Shaping a nanobody to a DHHA1 domain-containing protein

A binder for this DHHA1 domain-containing protein, from the human gut metagenome, faces a chemically mixed site. Leucine and isoleucine side chains lie among charged residues and polar loops, so the nanobody must cover nonpolar surface while satisfying any polar groups it buries. All structures and binding effects described here are predicted by computer, and none has been measured.

The target sequence is: MLRNAFEYEIDGHKCLCLNTPYGNSRVFNDKFDEYPMVCKFSYTGLHTWRYTFYSSEKHPDSVDVSVIAKKLGGGGHRSAAGVTLSYNLFEHNS

The starting nanobody is: DVQLQESGGGLVQAGGSLRLSCAASGSTISRYLVGWWRQAPGKEREFVARIDPNGDTLLADSVKGRFTISIDSAENTLALQMNRLKPEDTAVYYCFAFRRRFYWGQGTQVTVSS

Structure prediction before any mutation:
Amino acid sequence: MLRNAFEYEIDGHKCLCLNTPYGNSRVFNDKFDEYPMVCKFSYTGLHTWRYTFYSSEKHPDSVDVSVIAKKLGGGGHRSAAGVTLSYNLFEHNS
Amino acid sequence: DVQLQESGGGLVQAGGSLRLSCAASGSTISRYLVGWWRQAPGKEREFVARIDPNGDTLLADSVKGRFTISIDSAENTLALQMNRLKPEDTAVYYCFAFRRRFYWGQGTQVTVSS
């Protein structure tokens, strides 16, 4: 499962990302507590991408993910928040 | 990195219109998710509108039908057209750009008098 996870940096925060439409923060298993935030994301059709951010209270630099999501037009609460965008944030195009 | 500079704020009567501009330098603005936030005195910052690199727009419910967000690629600027302004639209308006990191402008004051 986590073989396809990759590290990314969002607004200065290290983030473990996984492309899957299924599950919640538990898809990250033991890795969930090792990152200040994680992001599950997937294509939902019609040029839309869903992003769900999670953070663990166990991590010393845990992120308030609602702050990230709200800046992009989404919402949620401190430990779980989301946003829908029309593009893949993690695309390698520069 | 991108640098952002807002302009076009000012004092306007309720029911009036105002157009904000955000000039981008250092990079092409259409490569970013770009938008506007606002902060009224004593209140938390509020999402207003954004446009993503594919041109998809989202406006906050409080401004739908009244505000329009757009990009002028030739001028490398982001615009916010604000119509039918209300006193509750009074705030400092901040332009932002996002690509891995958030970049913010300095803000421009909009004051709507009743």

Residues are numbered sequentially along each chain, without an antibody numbering scheme. Each step mutates the nanobody and is compared with the parent sequence, the best design up to that point.

The first step, R101H, is expected to make little difference and is not kept. Arg101 in CDR3 only grazes target Asp11 and Gly12. Histidine rests against Asp11, and binder Phe102 gains a backbone hydrogen bond to that residue, but neither brings a clear benefit.

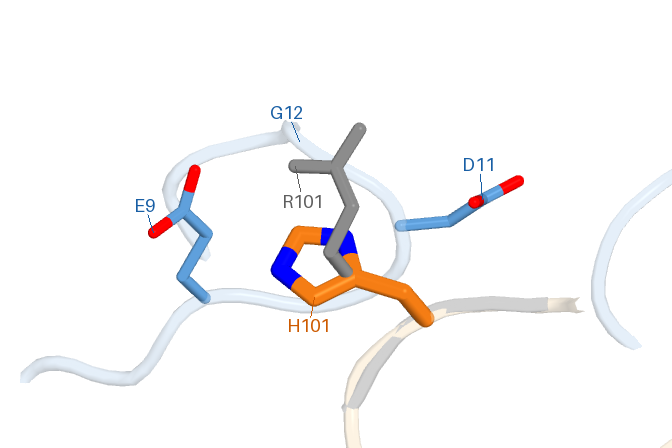
R101H near target Glu9, Asp11 and Gly12, with the old side chain gray, the new one orange and target residues blue. Only one of the repeated predictions is pictured each time, with dashes for its possible hydrogen bonds; only those that persist from model to model count as bonds in the text.

L33W + F98Y comes out far behind in the prediction. In the parent sequence, Leu33 of CDR1 lies against target Leu72, Leu85 and Tyr87, while Phe98 of CDR3 covers target Ile10, Leu72 and Leu89. The variant cannot be placed reliably. Both replacements add bulk and a polar group, and either could disrupt this nonpolar patch.

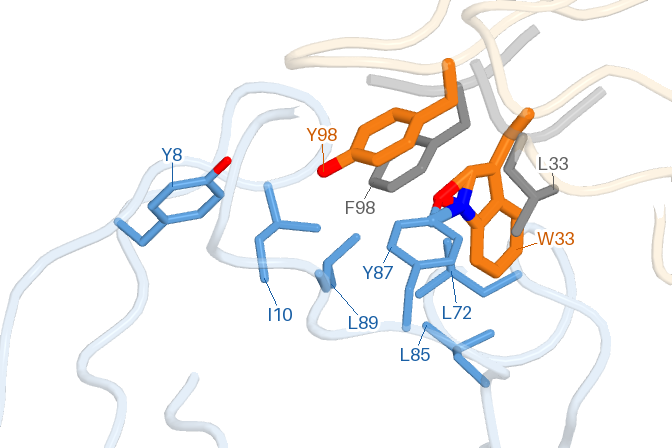
L33W + F98Y among target Ile10, Leu72, Leu85, Tyr87 and Leu89.

N54D is expected to hurt. Asn54 in CDR2 hydrogen-bonds to the backbone of target Ser86, whereas the aspartate variant has no dependable pose. Aspartate cannot donate a hydrogen bond and adds charge near binder Asp52 and Asp56, which may explain the loss.

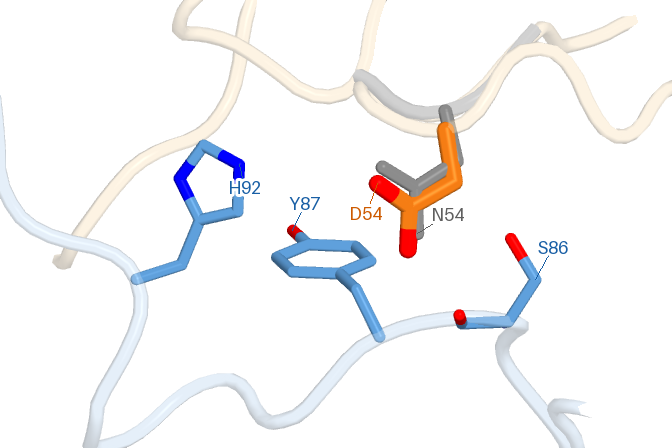
N54D beside target Ser86, Tyr87 and His92.

For D52K, the predicted effect is strongly negative. Asp52 in CDR2 hydrogen-bonds to both the backbone and side chain of target Ser86 and leans on Tyr87. With lysine, the binding geometry becomes uncertain, plausibly because a positive donor cannot replace a carboxylate acceptor.

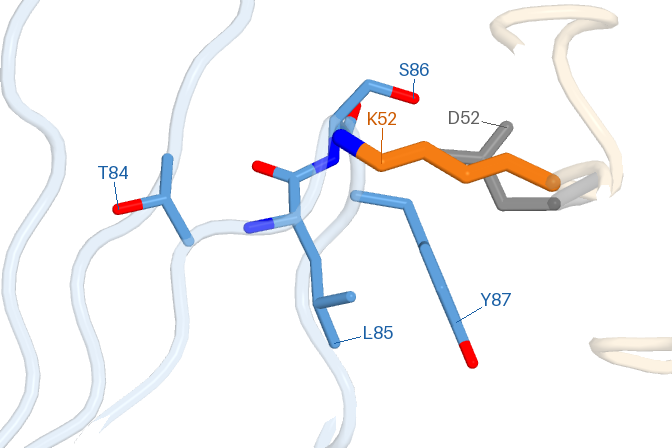
D52K laid onto the parent pose, with target Thr84, Leu85, Ser86 and Tyr87.

F98E is also expected to hurt badly. The ring that covers target Ile10, Leu72 and Leu89 is gone, and no convincing complex emerges. Burying a carboxylate among these hydrocarbons would probably mean shedding its water without compensation.

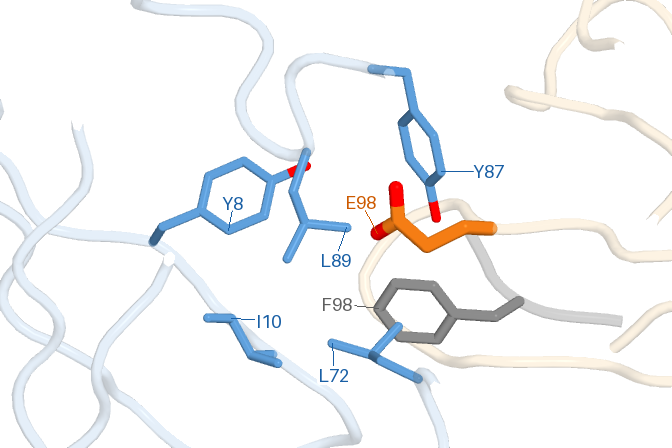
F98E facing target Ile10, Leu72 and Leu89.

D52E + R99T comes out ahead in the prediction and becomes the parent sequence. Glu52, one methylene longer than aspartate, keeps both hydrogen bonds to target Ser86 and also reaches Leu85. In CDR3, Thr99 gives up the arginine's hydrogen bond to the backbone of target Asn93. Elsewhere, framework Trp37 bonds to the backbone of target Lys71, framework Phe47 meets target Leu72, and binder Asp56 bonds to target Ser86. The nanobody appears better seated, though neither mutation can be credited alone.

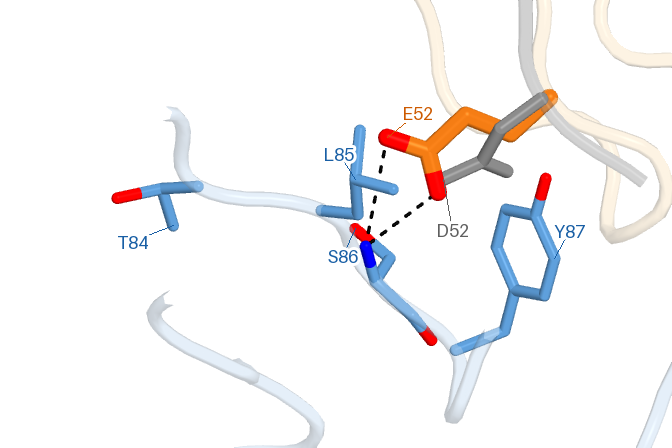
D52E alongside target Thr84, Leu85, Ser86 and Tyr87.

The predicted effect of F98Y on its own is negative. Tyrosine still contacts target Leu72 and Leu89 but loses Ile10. Even one hydroxyl seems unwelcome on this nonpolar surface, although the setback is smaller than that of the earlier pairing with L33W.

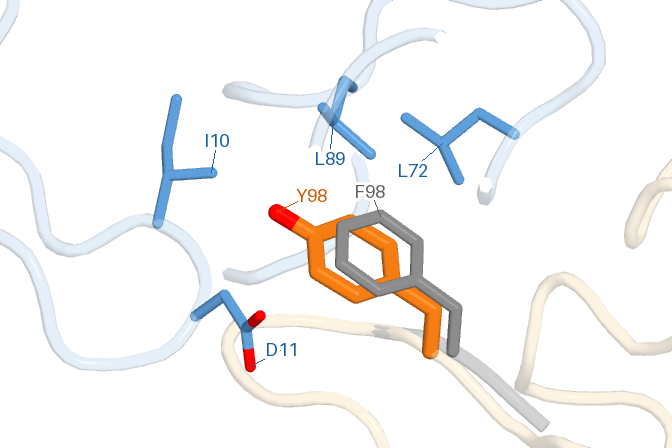
F98Y near target Ile10, Asp11, Leu72 and Leu89.

P53Y + R100F falls far behind in the prediction. Pro53 in CDR2 touches target Tyr87 and His92, while tyrosine retains only Tyr87. In CDR3, Phe100 preserves the arginine's packing against target Tyr8 and its backbone hydrogen bond with Asp11. However, binder Asn54 loses its bond to target Ser86, and binder Arg101 loses a salt bridge to target Glu9. Replacing the rigid proline may unsettle CDR2, but the two effects cannot be separated.

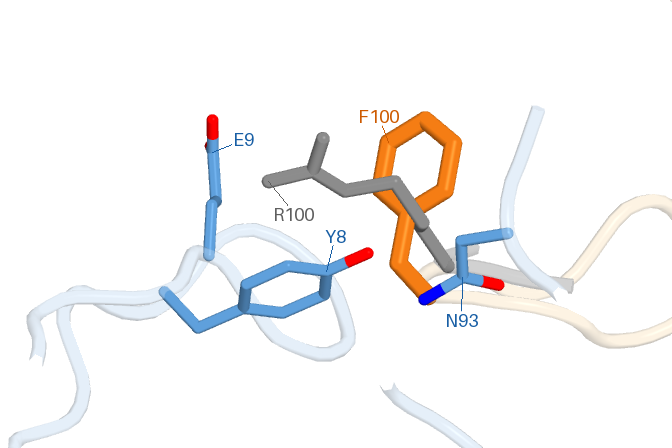
R100F beside target Tyr8, Glu9 and Asn93.

F98H has a large negative predicted effect. Phenylalanine's contacts with target Ile10, Leu72 and Leu89 give way to an uncertain pose. Histidine is aromatic but smaller and more polar, so with tyrosine and glutamate it suggests that this position needs a nonpolar side chain.

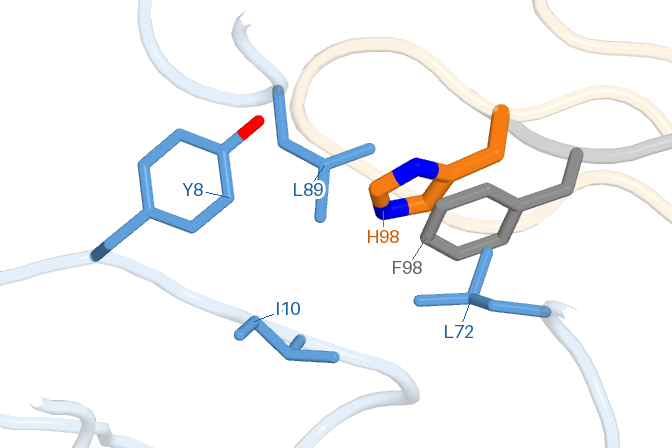
F98H amid target Tyr8, Ile10, Leu72 and Leu89.

N54T is expected to help, and it is carried forward. In place of the asparagine's bond to the target backbone, threonine hydrogen-bonds to the Ser86 side chain and packs against it. Binder Arg31 gains a backbone hydrogen bond to target His92, although the bond from binder Asp56 to target Ser86 and the salt bridge from binder Arg101 to target Glu9 disappear. A compact, neutral side chain that both bonds and packs seems to suit this loop.

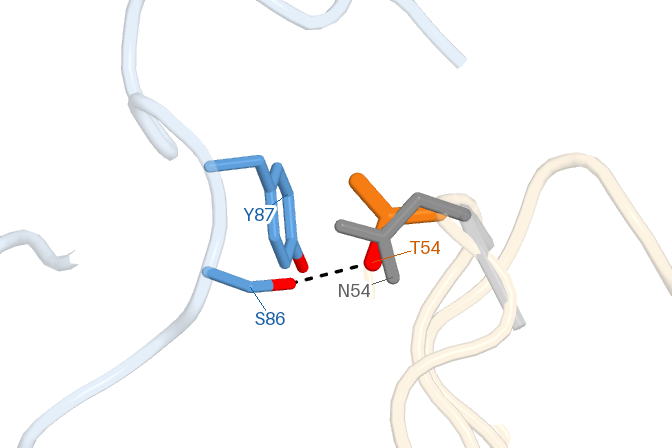
N54T next to target Ser86 and Tyr87.

R31Y also comes out ahead in the prediction and joins the parent sequence. This CDR1 position keeps its backbone hydrogen bond to target His92, and the ring now lies against target Ser94. That added surface may account for the gain, despite framework Trp104 losing touch with target Lys71.

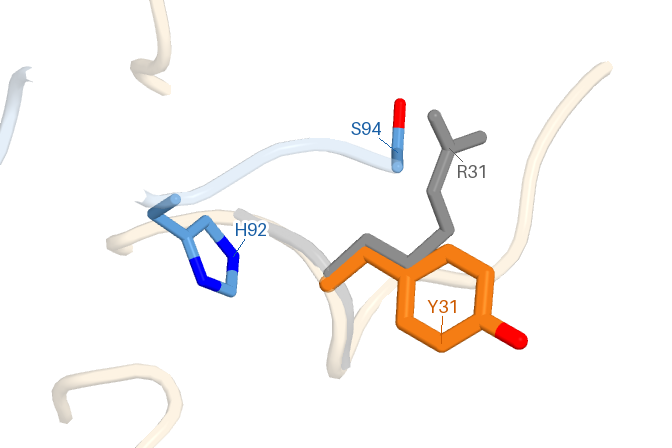
R31Y with target His92 and Ser94.

For Y31F, the predicted effect is negative. Phenylalanine holds neither target His92 nor Ser94 consistently, though binder Trp104 returns to target Lys71. Arginine and tyrosine both support the backbone bond, so a polar tip may help position this residue, but the contacts reveal no direct partner for the hydroxyl.

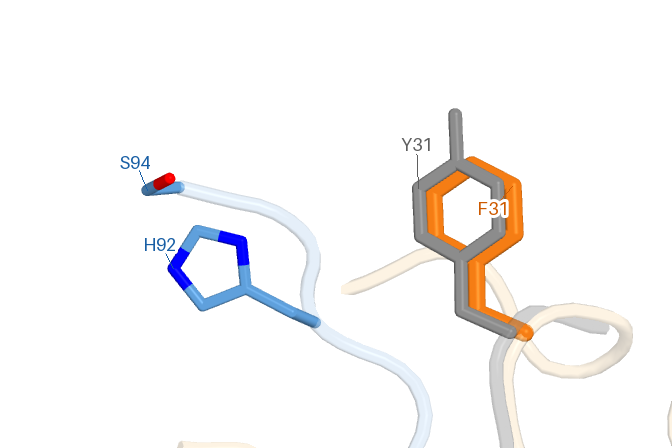
Y31F with target His92 and Ser94.

E52D + P53S is expected to hurt severely. Asp52 retains only the contact with target Tyr87, forfeiting Leu85 and both bonds to Ser86. Ser53 scarcely reaches target Tyr87 and leaves His92. Binder Tyr31 also loses target His92, and binder Leu33 loses target Leu72, while new contacts from binder Phe102 and Trp104 fail to compensate. Since aspartate bonds to Ser86 in the starting design, its shorter reach is unlikely to be the whole explanation, and a loop loosened by losing proline may contribute.

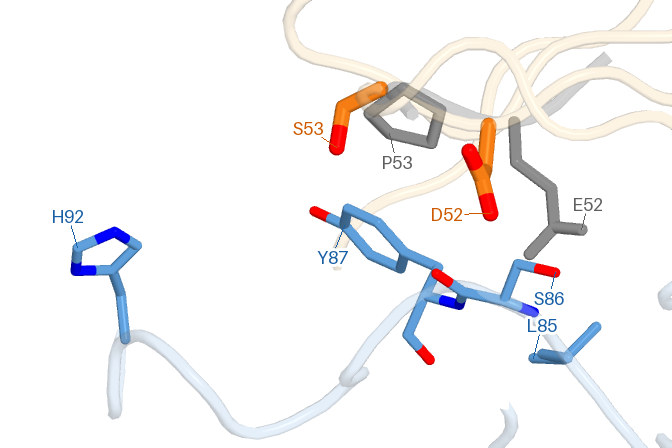
E52D + P53S against target Leu85, Ser86, Tyr87 and His92.

R101N comes out level in the prediction, so the parent sequence stays. Arginine merely brushes target Asp11, whereas asparagine hydrogen-bonds to the backbone of target Gly12. An exposed bond like this may do little more than replace one to water, consistent with the similar tolerance of histidine.

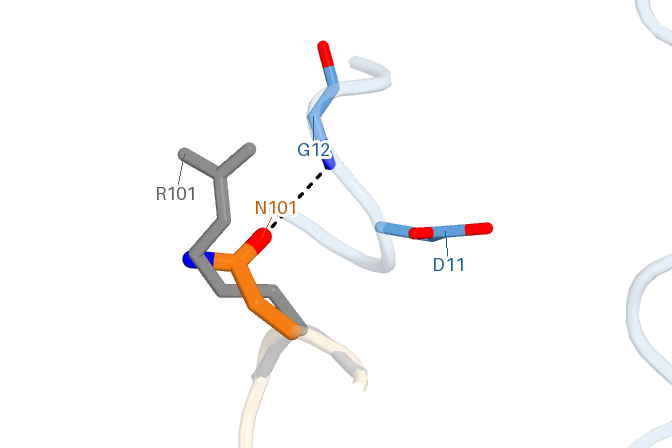
R101N near target Asp11 and Gly12.

D56A is expected to hurt. Asp56 in CDR2 rests on target Ser86, which alanine hardly reaches. The aspartate makes no hydrogen bond to it in the current parent sequence, so its value may lie in packing or in supporting the loop.

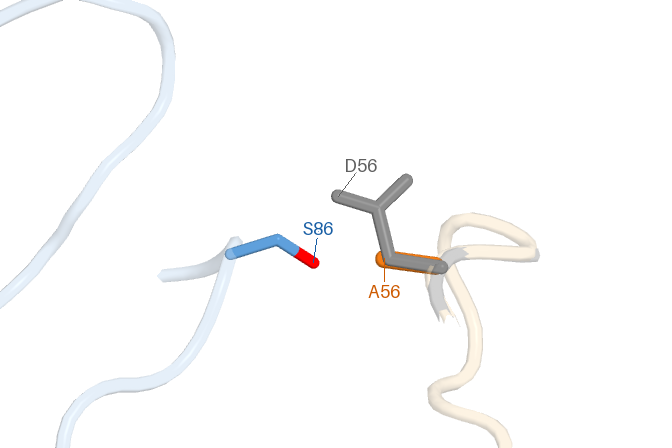
D56A beside target Ser86.

With T54V + T99L, the predicted effect is strongly negative. Valine resembles threonine in shape but lacks the hydroxyl, and it loses the hydrogen bond and most contact with target Ser86. Leu99 drops the threonine's faint contacts with target Tyr8 and Leu89. Binder Glu52 loses its bond to the Ser86 side chain and binder Tyr31 its bond to target His92, although binder Asp56 bonds to Ser86 again. The missing hydroxyl is a plausible cause, but Leu99 may share responsibility.

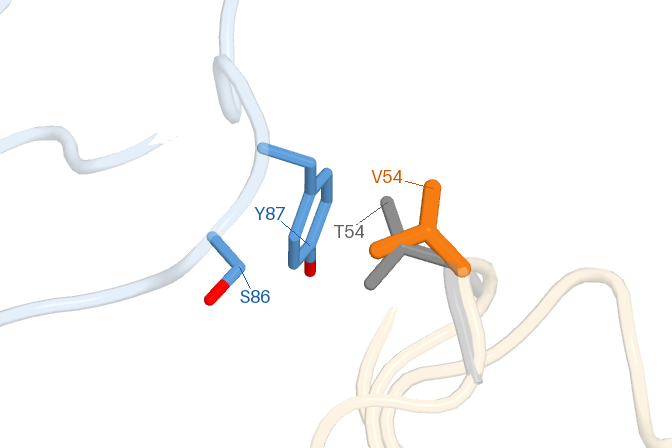
T54V near target Ser86 and Tyr87.

R50Y lands far behind in the prediction. Arg50 in CDR2 hydrogen-bonds to the backbones of target Leu72 and Thr84, while tyrosine only packs against Leu72. Binder Leu33 also parts from target Leu85, and binder Phe47 from target Leu72. The guanidinium, with its several donors, probably ties together two segments of the target in a way that a phenol cannot.

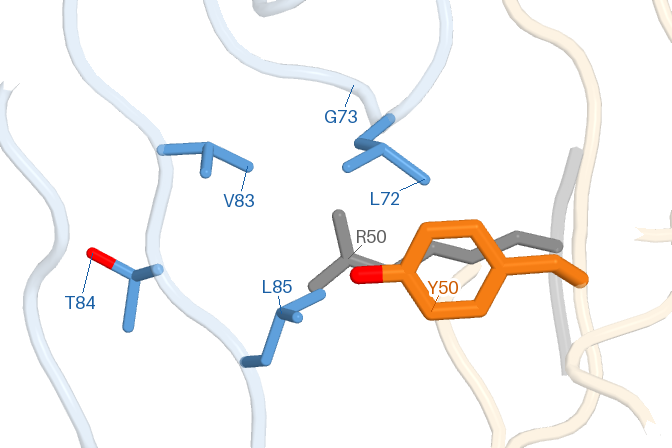
R50Y among target Leu72, Gly73, Val83, Thr84 and Leu85.

The best design carries R31Y + D52E + N54T + R99T. It comes out far ahead of the starting nanobody in the prediction, and its interface is modelled with confidence.

Its sequence is: DVQLQESGGGLVQAGGSLRLSCAASGSTISYYLVGWWRQAPGKEREFVARIEPTGDTLLADSVKGRFTISIDSAENTLALQMNRLKPEDTAVYYCFAFTRRFYWGQGTQVTVSS

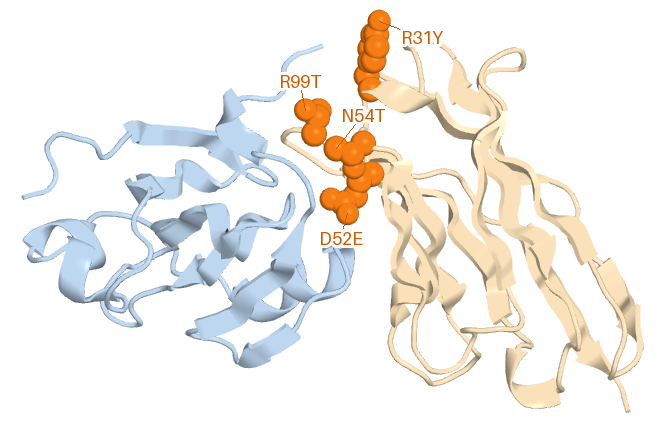
The final complex, with the target pale blue, the nanobody pale orange and side chains that differ from the start as orange spheres.

The predictions favor a nonpolar core bordered by well-placed hydrogen bonds. Binder Phe98 covers target Ile10, Leu72 and Leu89, with binder Leu33, Phe47 and Phe102 also gathered around Leu72. Tyrosine, histidine and glutamate at position 98 are all expected to weaken binding. At the target backbone, the predictions favor Arg50 as a donor to Leu72 and Thr84, while binder Trp37 and Arg100 add bonds to target Lys71 and Asp11.

Around target Ser86, the favored arrangement is a carboxylate at binder position 52, glutamate in the best design, with a small neutral hydroxyl at 54 and aspartate at 56. Lysine at 52, aspartate at 54 and alanine at 56 are best avoided. Pro53 appears worth keeping, although it is replaced only alongside other mutations. Near target His92 and Ser94, tyrosine at binder position 31 is preferred to arginine or phenylalanine, while position 101 tolerates each of the polar side chains tried.